The target is the FAD-binding FR-type domain of the anthranilate 1,2-dioxygenase electron transfer component from Acinetobacter baylyi.

Target sequence: ETLKIATVVTGVELVSETTAILHLDASQHVKQLDFLPGQYARLQIPDTDDWRSYSFANRPNASNQLQFLIRLLPNGVMSNYLRERCQVGQTLIMEAPLGSFYLR

Starting minibinder: SKIEEELKEVAKKLIEEAIKNGLPEYSEKGDLPPVISVEVYLKPDPGELSNIQIIREKDGTVALILSSKGSVYEVIMDKDGNLTLTVLRDKSNQ

This is the structural model for those sequences.
């Protein structure tokens, strides 16, 4: 049941030079997105054919607000997008949920 | 501090368990997500979920990223098994 949906950036928090929190609004998808701990999403870097996968950092909720902890790489394509180009209001295309649930 | 040592010990156990359960090797494509469940209770708030991600890095180290109540912690295990904890964001107040 993997969906391909448009999300809107609502925030990028650069916690350190190596870690960011990306906030996405998926409320254009009216049905609540359900995902389990350990599942992940594929996010497309805008204007590229590059996709990167990140585990959800929050829980499913009725407002379809999503959070991702993202490890920043010195020359990573998503990392550079987040540092240099990403703005609140931009659209990121997402495929989710993906992956098997791990327990523990 | 004592709390930091407790976090390192918990992180060590979680990293070791992730490796035992097949923690993926580093991939530049990013298609291999962290594999550990996010339901870790930290004292003194056992009812709040912590998000945990465990990632094998390109250089062979293993990173555990933990977020809870807006705080973000990082534990790095190097190839020799030494642990370094960094508080990336502290919202715990004290």
């Amino acid at each position: 049941e993997t969906l391909k949906i448009a999300t809107v950036v609502t925030g990028v928090e650069l916690v350190s030079e190596t870690t960011a929190i990306l906030h996405l609004d998926a409320s254009q998808h009216v049905k609540q997105l359900d995902f389990l701990p350990g599942q992940y999403a594929r996010l497309q870097i805008p204007d590229t054919d590059d996709w990167r996968s990140y585990s959800f950092a929050n829980r499913p909720n009725a407002s379809n607000q999503l959070q991702f902890l993202i490890r920043l790489l010195p020359n990573g394509v998503m990392s550079n997008y987040l540092r240099e180009r990403c703005q609140v209001g931009q659209t990121l295309i997402m495929e989710a949920p993906l992956g098997s649930f791990y327990l523990r | 501090s004592k709390i930091e040592e407790e976090l390192k010990e918990v992180a060590k156990k979680l990293i070791e368990e992730a490796i035992k359960n097949g923690l993926p090797e580093y991939s530049e494509k990013g298609d291999l997500p962290p594999v550990i469940s996010v339901e870790v209770y930290l004292k003194p708030d056992p009812g709040e979920l912590s998000n945990i991600q465990i990632i094998r890095e390109k250089d062979g180290t293993v990173a555990l990223i933990l977020s809870s109540k807006g705080s973000v912690y990082e534990v790095i295990m190097d190839k020799d098994g030494n642990l370094t904890l960094t508080v990336l964001r502290d919202k715990s107040n004290q």

Every structure and binding outcome here is a computed prediction, not a measurement.

## Variant 1

Problem: Do binder mutations K13->E and I55->F make predicted binding tighter, looser or the same?

Solution: About the same, so the starting design remains the baseline. Helix position 13 makes no steady contact either way, and phenylalanine at strand position 55 rests against target R71 just as isoleucine does.

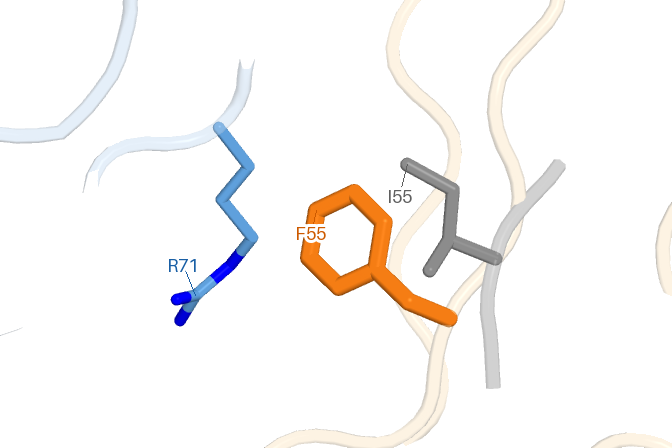
I55->F beside target R71, with the old side chain gray, the new one orange and target residues blue. Each close-up shows one of several predicted models, with close polar atoms joined by dashes; the description keeps to bonds found in a majority of the models.

## Variant 2

Problem: Is a variant with A63->E and E74->W predicted to bind worse than the baseline?

Solution: Yes, and it is dropped. In the baseline, binder strand residues A63 and E74 respectively graze and form a salt bridge with target R71. Tryptophan cannot keep that charge pairing, a plausible cost, but the variant has no reliable pose to confirm it.

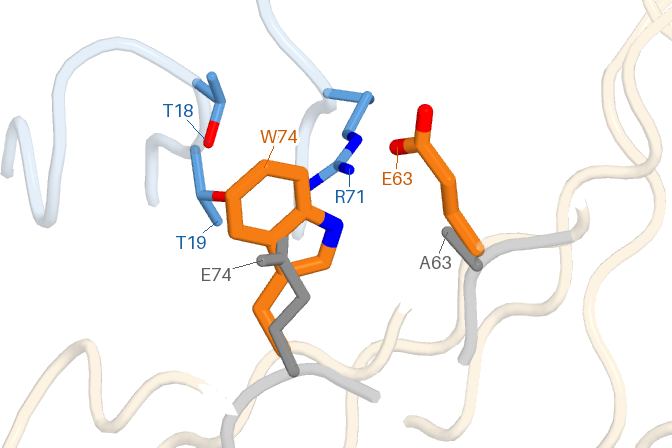
E74->W and A63->E laid onto the baseline pose, near target T18, T19 and R71.

## Variant 3

Problem: Before ordering L23->P, L32->V and I55->F, should we expect binding to suffer?

Solution: No, the prediction is essentially neutral, and the baseline stays. The pose shifts, but binder loop position 23 still has no steady contact, V32 only brushes target S53, and F55 keeps the contact with target R71.

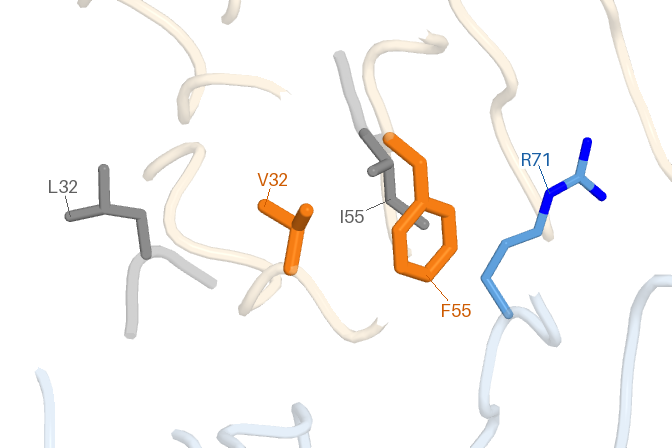
I55->F and L32->V, with target R71.

## Variant 4

Problem: Which is predicted to bind more tightly, the baseline or a variant with K29->E, L49->P and N51->Y?

Solution: The variant, which becomes the baseline. On the binder's second strand, N51 touches target A57 and hydrogen-bonds to the target backbone at F56. The larger Y51 lies against target A57 and N58 and bonds to the backbone at N58 and R59 instead.

Binder P49 settles against target R59, which leucine only skims, while position 29 still grazes target R52. The pose shifts, bringing binder Y26 onto target R71 and L73. The broader contact probably helps, though no mutation is tested alone.

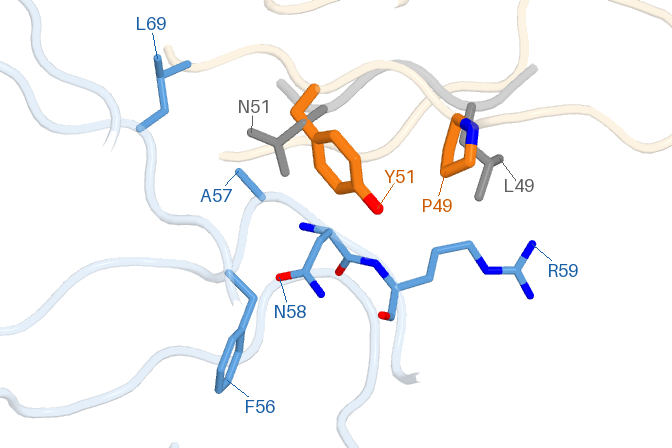
N51->Y and L49->P near target F56, A57, N58 and R59.

## Variant 5

Problem: Are P33->S and Y51->N bad news for predicted binding?

Solution: Yes, binding suffers, and both are discarded. Binder loop residue P33 nestles against target Y40 and S53, whereas serine makes no steady contact. N51 retains only target A57, and the shifted pose costs binder Y26 its contacts. Either mutation could be responsible.

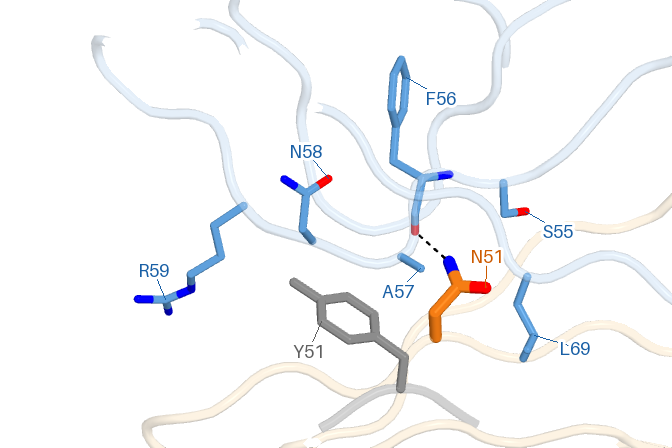
Y51->N near target A57, N58 and R59.

## Variant 6

Problem: Can S37->A with I55->F be regarded as beneficial for predicted binding?

Solution: Yes, and both enter the baseline. On the binder's first strand, A37 trades serine's hydrogen bond to target S55 for light contact with target P37, G38 and S55. F55 still leans on target R71. These contacts do not explain the gain.

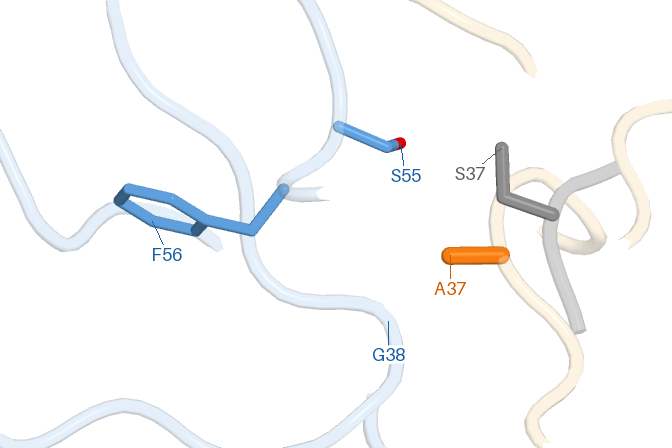
S37->A near target G38, S55 and F56.

## Variant 7

Problem: What is the predicted verdict on K20->R, E29->K and Y51->N: tighter, looser or the same?

Solution: Looser, so the baseline holds. Binder helix position 20 has no steady contact, and K29 gains a backbone hydrogen bond with target R52. N51 gives up the contact with target N58 and the bond to target R59's backbone, the likeliest cost.

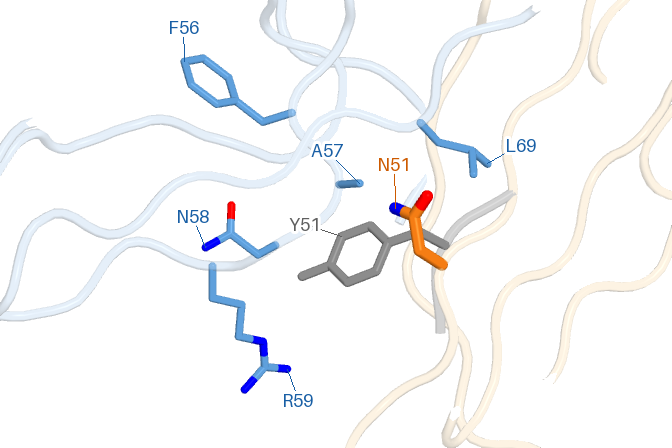
Y51->N beside target F56, A57, N58 and R59.

## Variant 8

Problem: Does the model make a variant with Y26->G, L32->P and P44->E a worse binder than the baseline?

Solution: Yes, and it is set aside. Glycine removes the binder ring lying on target R71 and L73. P32 keeps target Y40 but loses leucine's contacts with S53 and Y54, while position 44 has no steady contact. Thinner loop packing probably outweighs the contacts gained elsewhere.

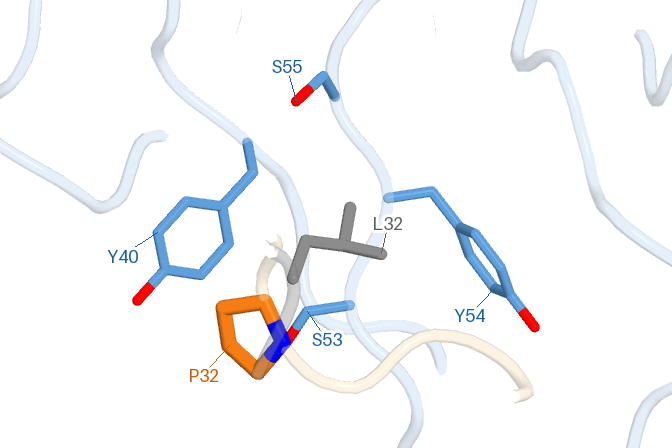
L32->P near target Y40, S53 and Y54.

## Variant 9

Problem: Would ordering K13->E with Y51->N be expected to hurt binding?

Solution: Yes, so neither is kept. Binder N51 regains its bond to target F56's backbone but loses target N58 and R59. Position 13 makes no steady contact, and K13->E appears in an earlier neutral variant, so suspicion falls on losing the tyrosine.

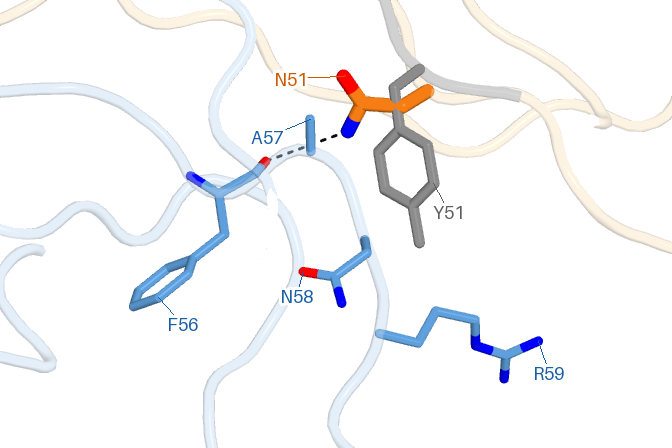
Y51->N with target F56, A57, N58 and R59.

## Variant 10

Problem: Compare P49->L plus Y51->N with the baseline: which is modelled to bind more tightly?

Solution: The baseline, which stays. Binder L49 rests on target R59 as proline does, but N51 is left with target A57 alone. The smaller side chain seems unable to cover tyrosine's patch.

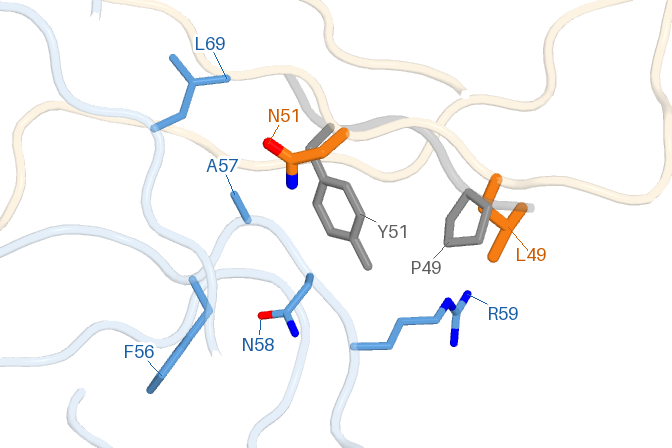
Y51->N and P49->L near target A57, N58 and R59.

## Variant 11

Problem: Do E29->K and L32->V spell trouble for predicted binding?

Solution: No, binding improves, and this is the new baseline. Binder K29 grazes target R52 as glutamate does, and V32 keeps target Y40 while losing S53 and Y54. A new hydrogen bond from binder Y41 to target R59 may help, but the mutated residues' own contacts offer no explanation.

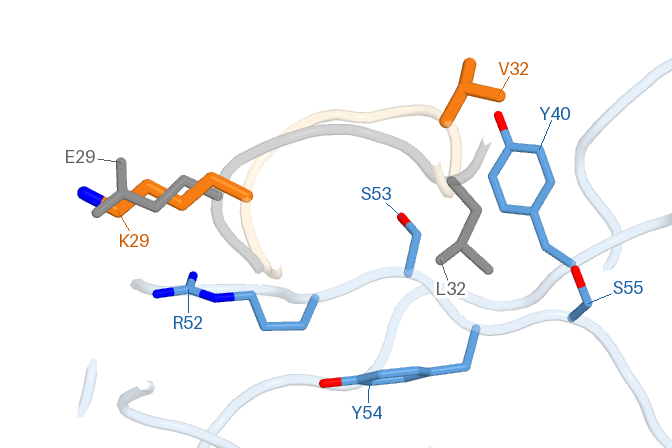
L32->V and E29->K near target Y40, R52, S53 and Y54.

## Variant 12

Problem: On this baseline, are P49->L and Y51->N predicted to be beneficial?

Solution: No, they are strongly detrimental and are rejected. This time binder L49 loses target R59, and N51 again holds only target A57. Binder Y26 also loses its packing on target R71, and binder E28 its salt bridge with target R52, suggesting that the damage spreads.

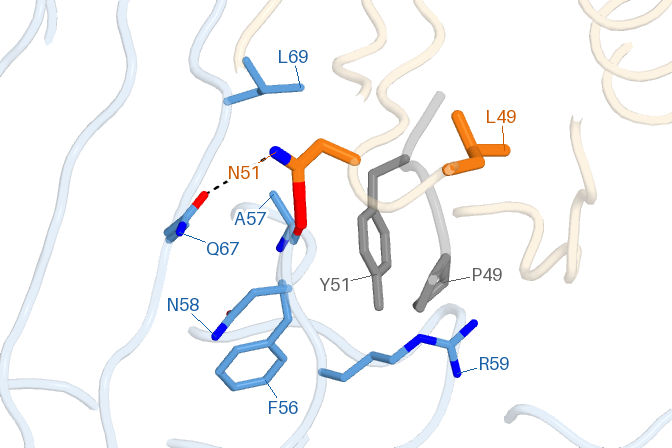
Y51->N and P49->L beside target F56, A57, N58 and R59.

## Variant 13

Problem: With P33->K and A63->I, is modelled binding tighter, looser or the same?

Solution: Much looser, so the baseline stands. Binder P33 fits against target Y40, S53 and Y54, but lysine keeps only Y40. I63 makes fuller contact with target R71, yet the pose shifts and binder Y26 loses its packing there and on target L73. Proline's rigid ring may help shape this loop, though I63 could share the blame.

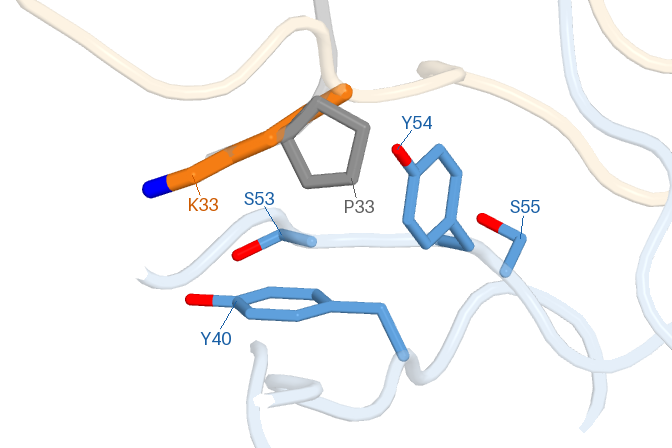
P33->K near target Y40, S53 and Y54.

## Variant 14

Problem: Is a variant with P33->Q and V72->S expected to bind worse than the baseline?

Solution: Yes, far worse, and it is dropped. Polar side chains replace the binder's proline and a strand valine that brushes target V15 and I21. Lost nonpolar contact is a reasonable guess, but the pose is too uncertain to read.

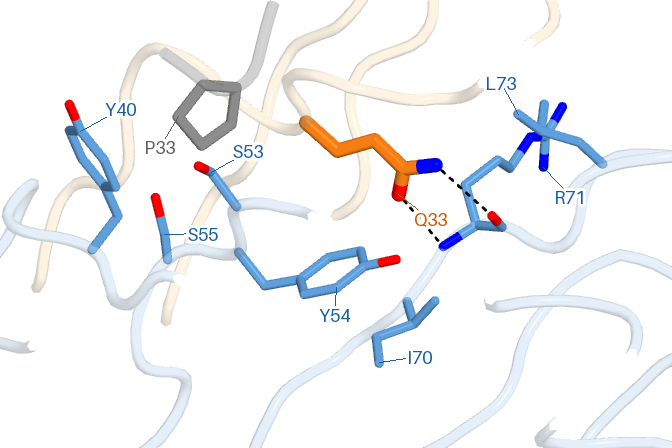
P33->Q near target Y40, S53 and Y54.

## Variant 15

Problem: Before E28->V and V72->I go on the order sheet, are they predicted to hurt?

Solution: Yes, severely, and neither is kept. Binder loop residue E28 forms a salt bridge with target R52 and hydrogen-bonds to target S79 and the backbone of V77, M78 and S79. A carboxylate suits such a helix start, where backbone NH groups need partners.

Valine keeps contact with target R52 and L73 and makes a backbone bond with R52, but loses that network. This probably outweighs binder I72's fuller packing on target V15 and I21.

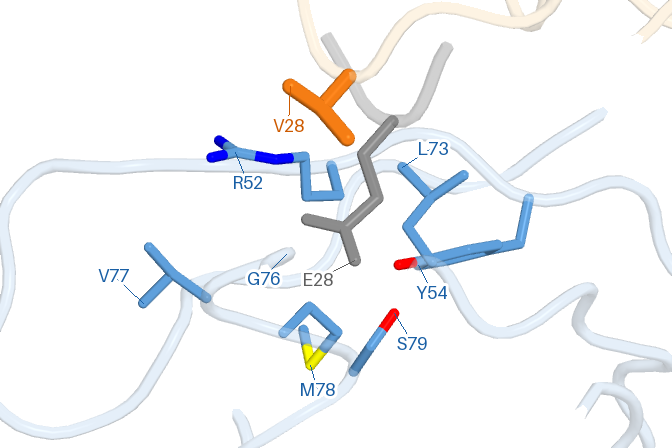
E28->V among target R52, L73, V77, M78 and S79.

## Variant 16

Problem: Which does the model favor, the baseline or a variant with P44->E and G60->V?

Solution: The variant, by a wide margin, and it becomes the baseline. Neither binder loop position 44 nor strand position 60 steadily touches the target, before or after. Elsewhere, binder Y26 gains a bond to target R71's backbone and binder L64 meets target T19 and L69, while binder Q53 and L88 lose some packing. The effect may be indirect, through the binder's shape, and cannot be assigned to either mutation.

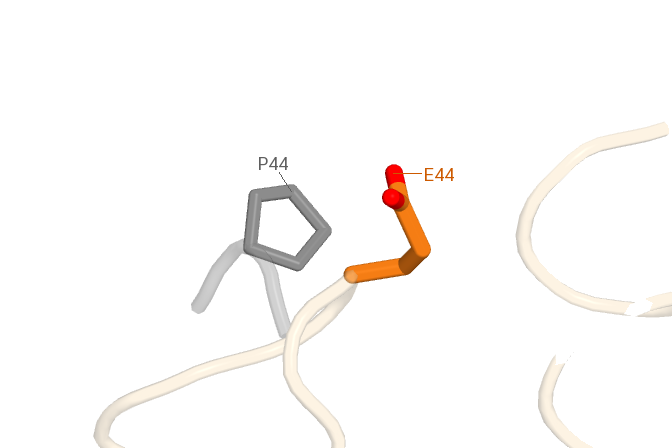
P44->E, with no target residue close enough to be drawn.

## What the target wants

The best design carries L32->V, S37->A, P44->E, L49->P, N51->Y, I55->F and G60->V. It has a confidently modelled interface and is predicted to bind far better than the start.

Final sequence: SKIEEELKEVAKKLIEEAIKNGLPEYSEKGDVPPVIAVEVYLKEDPGEPSYIQIFREKDVTVALILSSKGSVYEVIMDKDGNLTLTVLRDKSNQ

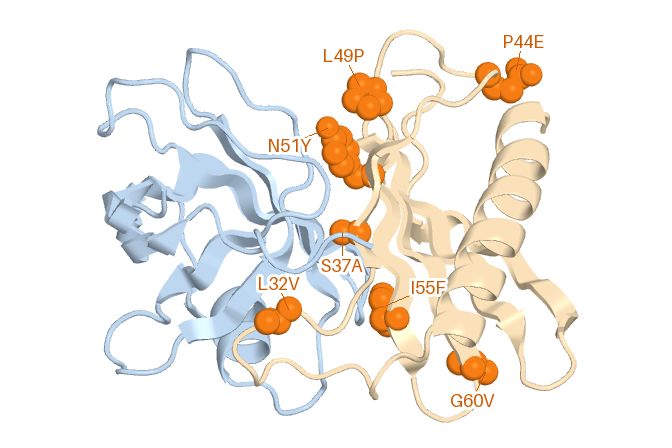
The final complex, with the target pale blue, the binder pale orange and side chains that differ from the start as orange spheres.

The predictions favor a binder loop with an aromatic Y26 on target R71 and L73, an acidic E28 at target R52 and the V77 to S79 helix start, and a compact P33 against target Y40, S53 and Y54. They also favor the large Y51 along target A57 to R59, with P49 nearby.

On the binder's strands, acidic E57 and E74 pair with target R71, and R89 with target E13. Nonpolar F55 rests on target R71, while L64, L66 and V72 cover target V15, T19, I21 and L69.

The predictions argue against shrinking binder Y26 or Y51, replacing P33, or removing the charge at E28 or E74. Each of these warnings is an inference, because every variant changes more than one residue.